# Reshaping an antibody interface on a fungal protein

The target sequence is assigned to the cAMP-dependent protein kinase catalytic subunit of Mucorales and may represent a single domain.

Target: MSSNYIVTFKKDTPDHVIEEEVKKVEQSGCTIKHRYNAAIKGFSVEVPDEHVSTLSFKGEHVNGVEADGEVTTQGKALLQ

Starting antibody Fv: VH: QVQLQESGPGLVKPSQTLSLTCSFSGFSVNSNLFFIGWIRQPSGKGLEWLAYITFYDDKNYNPSLKSRLTISKDTSKNQVSLKITSVTAADTAVYFCARSKHFEKFYWGQGTLVTVSS VL: DIQMTQSTSSLSASVGDRVTITCRASQRVGDALAWYQQKPGKAVKLLIYYASELESGVPSRFSGSGSGTDYTLTISSLQQEDFATYFCQQLDSDPFTFGQGTKLEIK

The predicted pose of the binder on its target:
Amino acid sequence: MSSNYIVTFKKDTPDHVIEEEVKKVEQSGCTIKHRYNAAIKGFSVEVPDEHVSTLSFKGEHVNGVEADGEVTTQGKALLQ
Amino acid sequence: QVQLQESGPGLVKPSQTLSLTCSFSGFSVNSNLFFIGWIRQPSGKGLEWLAYITFYDDKNYNPSLKSRLTISKDTSKNQVSLKITSVTAADTAVYFCARSKHFEKFYWGQGTLVTVSS
Amino acid sequence: DIQMTQSTSSLSASVGDRVTITCRASQRVGDALAWYQQKPGKAVKLLIYYASELESGVPSRFSGSGSGTDYTLTISSLQQEDFATYFCQQLDSDPFTFGQGTKLEIK
């Protein structure tokens, strides 16, 4: 089972901070679906339930995390 | 279905401020997917992007018009407003608001005609 | 600003024809390209997003292709209701500029 999320960053977030977060997410076994870098800075990501406990989208540069569709009970832990 | 409705004065005199409101339902101004933009089309002419506002409260304006534009949101009313100061006949157009969920998927309102005339 | 050019302002065609409408960006916009249909007195309708993805409810005779700077909208078998003006828009960089439009008329 997996859930999809949209993670957004504050406008002034340096690109390298976003790239580091993308790398961390991919190394945790998650899939980046789309990247946003115009009006919205962030990415959409698919997170398997087994990887939820190893992730947090609560860094100082993160503006928000929202569900992109249905979210599993395990996946609710990643929502702000 | 998400709905967008533009509201405007119909007729505005030169040098006055044109105020437009986009009212919407089916999504929230507090969603991190929130994005409302304004577009205009003078009669028989092309489309011109004017401004947008995001859930970050980030605002962006077409540089050619930036000094005259102000965009804002009202979370209690599910509304986004656009003001254009010091209007002239060149500002006569149909004004559309548009929203996006995934940024590159825009859904437009029906448009509202604003005429600038003495 | 990224300039979007639709070199053909008007096309004449008959029902059943295959029609292509082109759009060129002054610099790369990747998949950040949308196509819209506009008819007099009607709301502007999204047809294609991400350069090639068909919006829900849009007939499969519409398709989009292209990448980099050169993009096309294709209508494989023109129908009566397809006579309209078609616009491209880039969504790569602010301001999100539009092509000038291509009016598709009855021959």
């Amino acid at each position: 089972m997996s859930s999809n999320y949209i993670v957004t960053f504050k406008k002034d977030t340096p690109d390298h901070v976003i790239e580091e977060e993308v790398k961390k997410v991919e190394q945790s076994g998650c899939t980046i679906k789309h990247r946003y870098n115009a009006a919205i800075k962030g990415f959409s990501v698919e997170v398997p339930d087994e990887h939820v406990s190893t992730l947090s989208f609560k860094g100082e540069h993160v503006n928000g995390v929202e569900a992109d569709g249905e979210v599993t009970t395990q996946g609710k832990a990643l929502l702000q | 279905q998400v709905q967008l409705q533009e509201s405007g004065p119909g007729l505005v005199k030169p040098s006055q401020t044109l105020s437009l409101t986009c009212s919407f339902s089916g999504f929230s101004v507090n969603s991190n997917l929130f994005f409302i933009g304004w577009i205009r089309q003078p009669s028989g002419k092309g489309l011109e992007w004017l401004a947008y506002i995001t859930f970050y409260d980030d605002k962006n304006y077409n540089p050619s018009l930036k000094s005259r534009l102000t965009i804002s949101k009202d979370t209690s009313k599910n509304q986004v407003s656009l003001k254009i100061t010091s209007v002239t006949a060149a500002d006569t157009a149909v004004y559309f608001c548009a929203r996006s969920k995934h940024f590159e998927k825009f859904y437009w309102g029906q448009g509202t005609l604003v005429t600038v005339s003495s | 600003d990224i300039q979007m050019t639709q070199s053909t302002s008007s096309l004449s065609a008959s029902v059943g024809d295959r029609v292509t409408i082109t759009c060129r960006a002054s610099q790369r916009v990747g998949d950040a390209l949308a196509w819209y249909q506009q008819k007099p007195g009607k709301a502007v309708k999204l047809l294609i997003y991400y350069a090639s993805e068909l919006e829900s409810g849009v007939p499969s005779r519409f398709s989009g292709s292209g990448s980099g700077t050169d993009y096309t909208l294709t209508i494989s078998s023109l129908q009566q209701e397809d006579f309209a003006t078609y616009f491209c828009q880039q969504l790569d960089s602010d301001p999100f500029t539009f092509g000038q439009g291509t009016k598709l008329e009855i021959k």

The target site combines strand residues I6, T8, K33 to Y36, N63, G64 and E66 with loop residues K11, N37 to I40 and D68. It offers nonpolar surface as well as charges of both signs. Numbering runs sequentially along each chain, and VH and VL mark the antibody's heavy and light chains.

All structures and binding outcomes here come from prediction, and none has been measured. Each variant is built on and compared with the baseline, the best design so far. At first this is the starting Fv, which cannot be placed reliably on the target.

## 1. VH L33->Y and VL Y50->D

These mutations enlarge a leucine in CDR-H1 and replace a CDR-L2 tyrosine with an acid. Neither original residue has dependable contacts. With both mutations, the binder is expected to bind less tightly.

The pose remains uncertain, so contacts cannot explain the decline, and neither mutation can be blamed alone. Both are discarded.

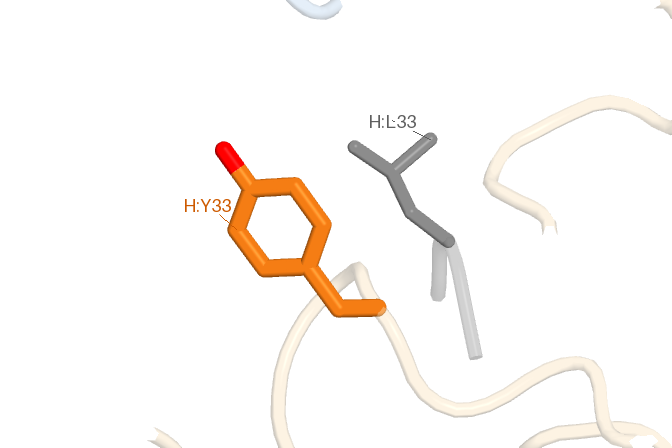
VH L33->Y is shown with the old binder laid onto the new pose, the old side chain gray and the new one orange; target residues, blue in other close-ups, are too distant to draw. Here and below, any dashes link polar atoms that lie close in one sampled model; the description keeps to bonds found in a majority of the models.

## 2. VL Y50->L

The same tyrosine, its partners still unknown, becomes a nonpolar leucine. The prediction suggests that VL Y50->L, placed in the baseline, is of little consequence for binding.

There is still no trustworthy pose to interpret, and the starting design remains the baseline.

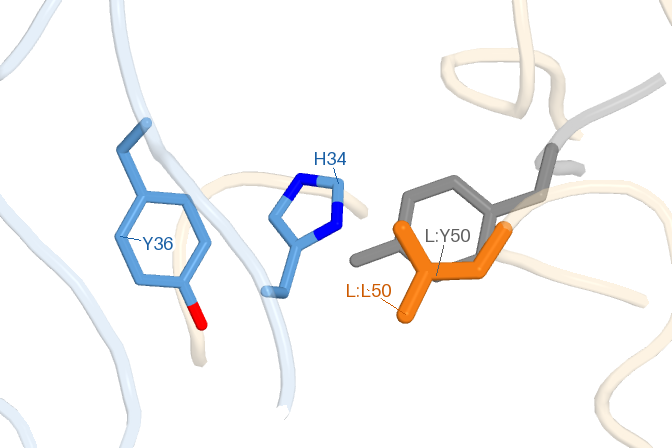
VL Y50->L is shown with target H34 and Y36.

## 3. VH F103->P

A CDR-H3 phenylalanine with no assignable contacts becomes proline. Swapping in VH F103->P is predicted to make the antibody a stronger binder.

A defined pose emerges, with the proline against target Y36 and I40. Proline restricts its own backbone and offers a compact nonpolar ring, so it may shape the loop to fit where phenylalanine is too bulky. This variant becomes the baseline.

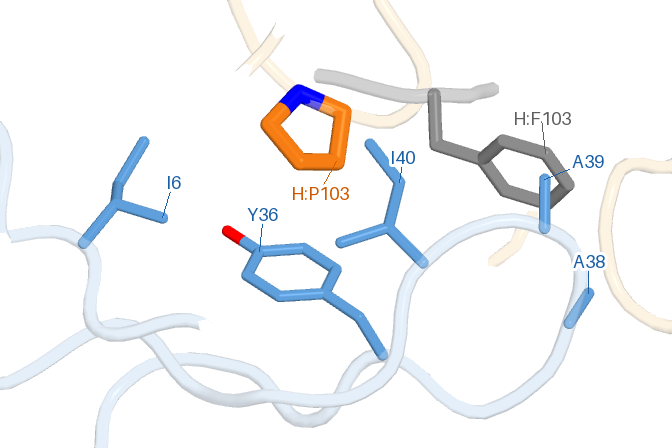
VH F103->P is shown with target I6, Y36, A38, A39 and I40.

## 4. VH Y56->W and VL L91->G

VH Y56 in CDR-H2 hydrogen-bonds to the backbone of target F9 and rests against target K10, K11 and N63. VL L91 in CDR-L3 only grazes target A38. With tryptophan and glycine in their places, the binder is expected to bind about as tightly.

The tryptophan lies against target I40 instead, while the glycine stays marginally in reach of target A38. VH K101 gains a hydrogen bond to the backbone of target A67, but VH D58 loses its salt bridge with target K11. Gains and losses may cancel, and the baseline stands.

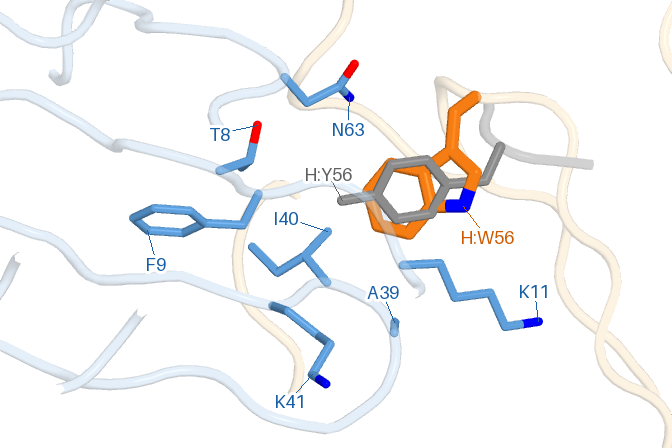
VH Y56->W is shown with target residues including F9, K11, I40 and N63.

## 5. VH Y56->D

The tyrosine that contacts target F9, K10, K11 and N63 now becomes a short acid. In the model, VH Y56->D seems to make little difference to binding.

The aspartate only brushes target K11 and forms no salt bridge. The tyrosine's contacts apparently contribute less than their extent suggests. The mutation is not kept.

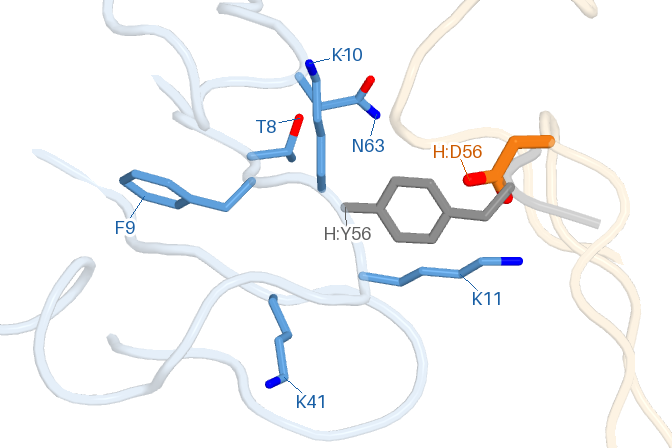
VH Y56->D is shown with target residues including F9, K10, K11 and N63.

## 6. VL Y50->M

In the current pose, VL Y50 lies against target H34 and Y36 and hydrogen-bonds to the latter. Swapping in methionine is predicted to leave an about equally good binder.

Methionine keeps only the contact with target H34, while VH F35 gains one with target I40. The tyrosine's link to target Y36 may be dispensable or compensated. The baseline is unchanged.

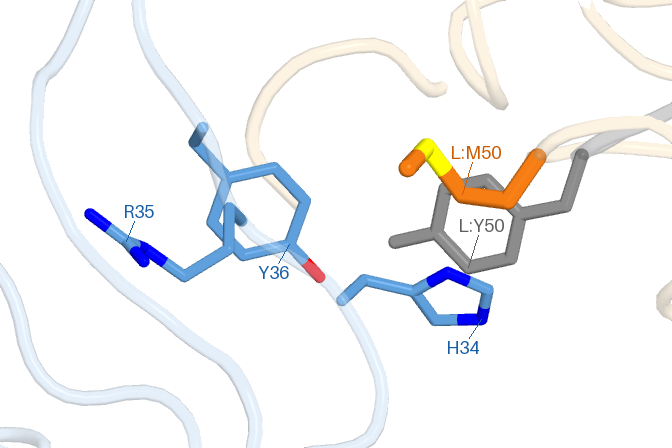
VL Y50->M is shown with target H34, R35 and Y36.

## 7. VH H102->N

VH H102 in CDR-H3 touches target I6 and hydrogen-bonds to target D68. With asparagine here, the binder is expected to hold on about as tightly.

The hydrogen bond disappears, but asparagine still meets target I6, which VH P103 now reaches too. The lost bond may be worth little, or the added packing may offset it. Histidine stays in the baseline.

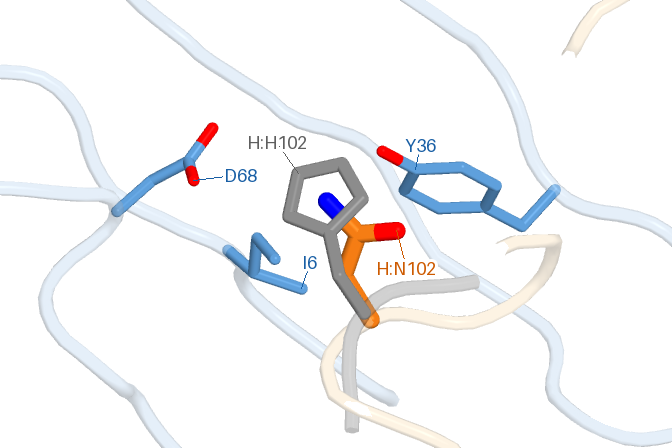
VH H102->N is shown with target I6, Y36 and D68.

## 8. VL Y50->A

Alanine removes the ring and hydroxyl with which VL Y50 engages target H34 and Y36. Placed in the baseline, VL Y50->A appears roughly neutral for predicted binding.

Alanine still contacts target H34, now joined by VL E53, and VH F35 reaches target I40. Together with the methionine result, this suggests that the position does not need an aromatic ring. The mutation is not carried forward.

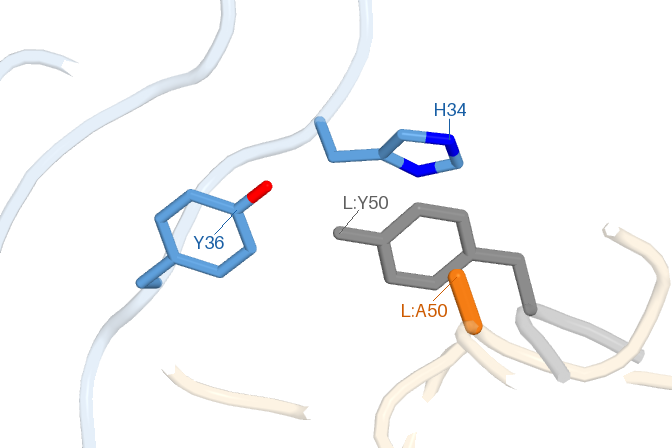
VL Y50->A is shown with target H34 and Y36.

## 9. VH F35->V and VH E104->Q

VH F35 in CDR-H1 sits against target A39, and VH E104 in CDR-H3 skims target Y36. Swapping in valine and glutamine is predicted to give a stronger binder.

Valine contacts both target A39 and I40, while glutamine remains at the edge of target Y36. The VH N32 backbone gains a hydrogen bond to target E66, VH P103 reaches target I6, and VL D94 meets target A38. VH D58 loses its salt bridge with target K11, and VH H102 draws away from target I6.

A smaller side chain may let the nonpolar surfaces settle together, and removing a nearby charge may also help. The effects cannot be separated, and both mutations enter the baseline.

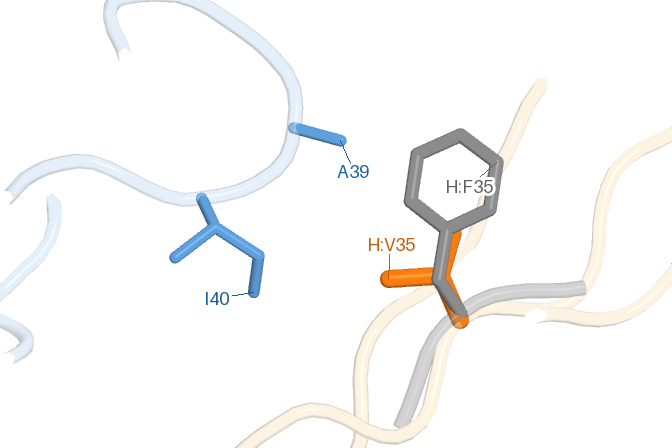
VH F35->V is shown with target A39 and I40.

## 10. VH Y52->F and VL Y50->D

VH Y52 in CDR-H2 touches target A39 and hydrogen-bonds to its backbone. VL Y50 still engages target H34 and Y36. With phenylalanine and aspartate, respectively, the binder is expected to bind less tightly.

The new residues keep contact with target A39 and H34, but the tyrosines' hydrogen bonds vanish, and VL D94 leaves target A38. New VH contacts with target I6, T8 and G64 do not rescue the variant.

Since methionine and alanine are tolerated at VL 50, aspartate's charge is a likelier culprit than the missing ring. However, VL Y50->D has not been tested alone. Both mutations are dropped.

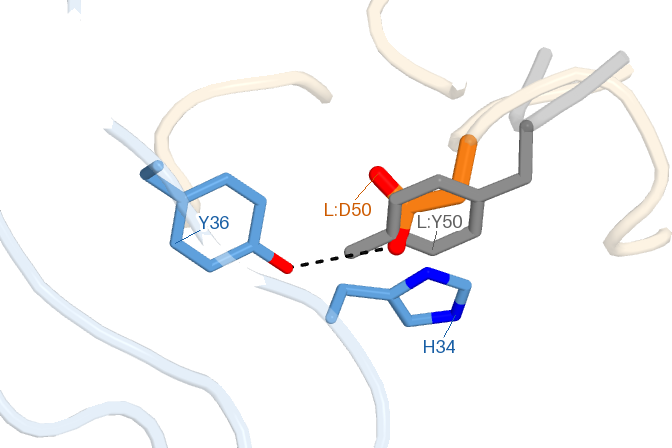
VL Y50->D is shown with target H34 and Y36.

## 11. VH P103->W

The proline nestled against target I6, Y36 and I40 becomes the largest aromatic residue. In the model, VH P103->W seems unfavorable to binding.

Tryptophan spreads over target Y36, A38, A39 and I40 but misses I6. Other VH residues gain contacts with target F9, A39 and N63, while the VH N32 backbone bond to target E66 and the VL D94 contact with target A38 are lost. As with the original phenylalanine, bulk probably cannot replace proline's shape and rigidity. Proline stays.

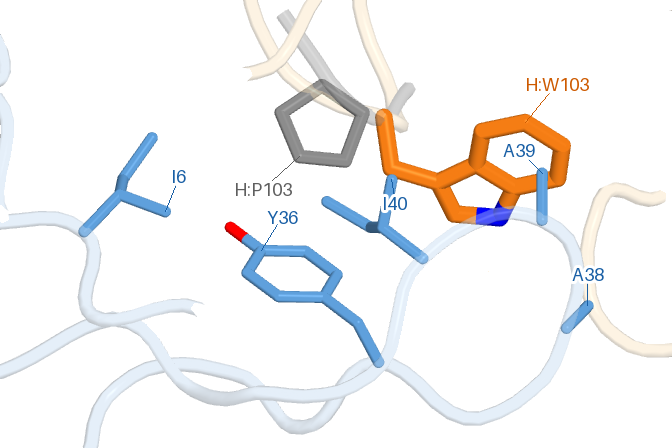
VH P103->W is shown with target I6, Y36, A38, A39 and I40.

## 12. VH Y52->T

The tyrosine that touches target A39 and bonds to its backbone becomes a small, branched threonine. Swapping in VH Y52->T is predicted to strengthen the binder.

Threonine keeps the contact without the hydrogen bond. The VH K59 backbone gains a hydrogen bond to target K11, and VL F96 loses contact with target A39. A shorter side chain may let CDR-H2 approach more closely, which phenylalanine would not allow. This becomes the baseline.

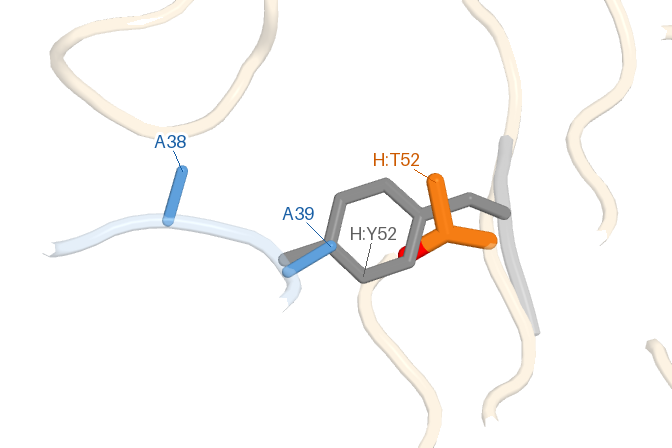
VH Y52->T is shown with target A38 and A39.

## 13. VL D92->W and VL F96->L

In CDR-L3, VL D92 makes only glancing contact with target N37 and A38, while VL F96 rests on target A38. With tryptophan and leucine, respectively, the binder is expected to bind more tightly.

Tryptophan lies along target R35, Y36 and N37, leucine hardly reaches target A38, and VH T54 gains contact with target A39. The broad indole plausibly covers surface that aspartate leaves unused, although the smaller leucine may also ease the fit. The mutations join the baseline as a pair.

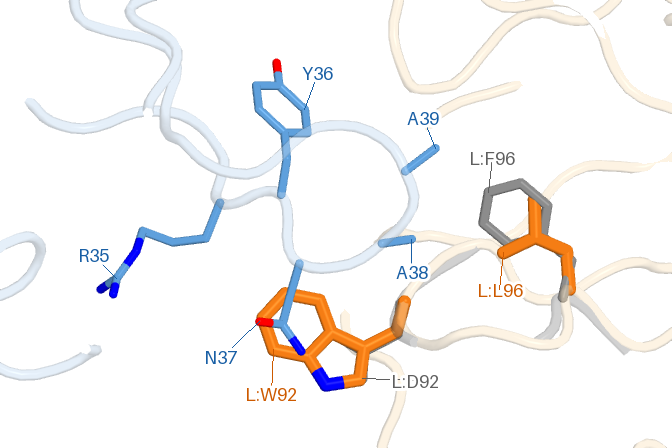
VL D92->W and VL F96->L are shown with target R35 through A39.

## 14. VH H102->K

By now VH H102 is only loosely in touch with target I6 and D68. Lysine, placed at this position in the baseline, appears favorable to predicted binding.

It forms a salt bridge with target D68, while VL D94 slips away from target A38. Lysine's reach and dependable positive charge probably suit this acid better than histidine or asparagine does. The mutation is kept.

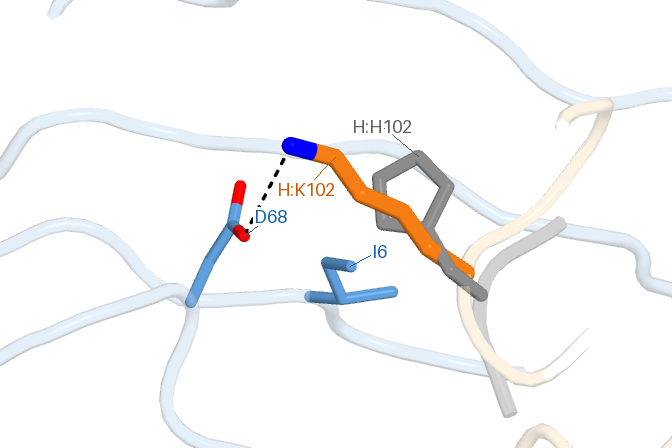
VH H102->K is shown with target I6 and D68.

## 15. VL D94->L

VL D94 in CDR-L3 sits at the fringe of target A38 and A39. Swapping in leucine is predicted to leave the binder about as good as before.

Leucine settles against target A38, and VH T52 against target A39. However, VH V35 loses target A39 and VH P103 loses target I40, so packing seems merely redistributed. The baseline stands.

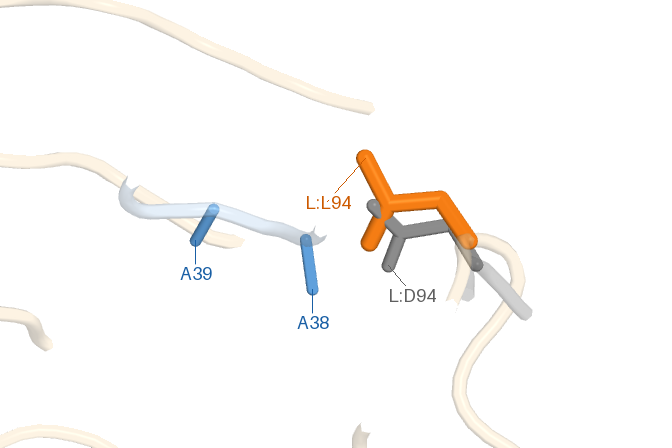
VL D94->L is shown with target A38 and A39.

## 16. VH L33->V and VH N60->L

VH L33 contacts target I6 and E66, while VH N60 in CDR-H2 scarcely reaches target K11 and A39. With valine and leucine, respectively, the binder is expected to bind about as tightly.

Valine only grazes the target, whereas leucine meets target A39. VL D94 gains contact with target A38 and a hydrogen bond to the backbone of target A39. Meanwhile, VH N32 loses packing and a hydrogen bond at target E66, and VH V35 loses target A39. The trade appears even, and neither mutation is kept.

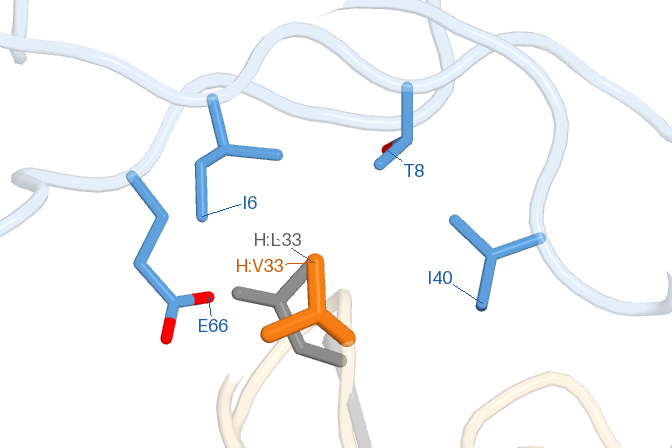
VH L33->V is shown with target I6, T8, I40 and E66.

## The resulting design

Variant 14 is the best overall, with a confidently modelled interface and far better predicted binding than the start. It carries VH F35->V, Y52->T, H102->K, F103->P and E104->Q, along with VL D92->W and F96->L.

Final Fv: VH: QVQLQESGPGLVKPSQTLSLTCSFSGFSVNSNLFVIGWIRQPSGKGLEWLATITFYDDKNYNPSLKSRLTISKDTSKNQVSLKITSVTAADTAVYFCARSKKPQKFYWGQGTLVTVSS VL: DIQMTQSTSSLSASVGDRVTITCRASQRVGDALAWYQQKPGKAVKLLIYYASELESGVPSRFSGSGSGTDYTLTISSLQQEDFATYFCQQLWSDPLTFGQGTKLEIK

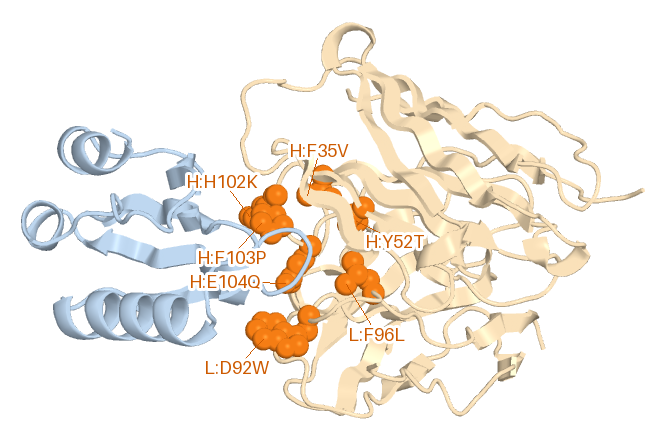
The whole final complex shows the target in pale blue, the binder in pale orange and the side chains that differ from the start as orange spheres.

## What this target wants from a binder

The predictions favor a compact, nonpolar center: proline at VH 103 against target I6, Y36 and I40, with a small residue such as threonine at VH 52 near target A39. Valine at VH 35 on target A39 and I40 and neutral glutamine at VH 104 beside target Y36 are favored as a pair.

Around that center, they favor a long, positive side chain at VH 102 for target D68. They also favor a broad aromatic at VL 92 along target R35 to N37, tested only with leucine at VL 96. VH N32 and L33 engage target E66, VH D58 and K59 meet target K11, and VL D31 hydrogen-bonds to target H34, though their individual value is untested. VH 56 and VL 50 contact the target but tolerate quite different side chains.

The predictions argue against bulky aromatics at VH 103 and, less certainly, against a ring at VH 52 or an acid at VL 50. They favor a close overall fit, with no clear reward for new contacts that cost existing ones.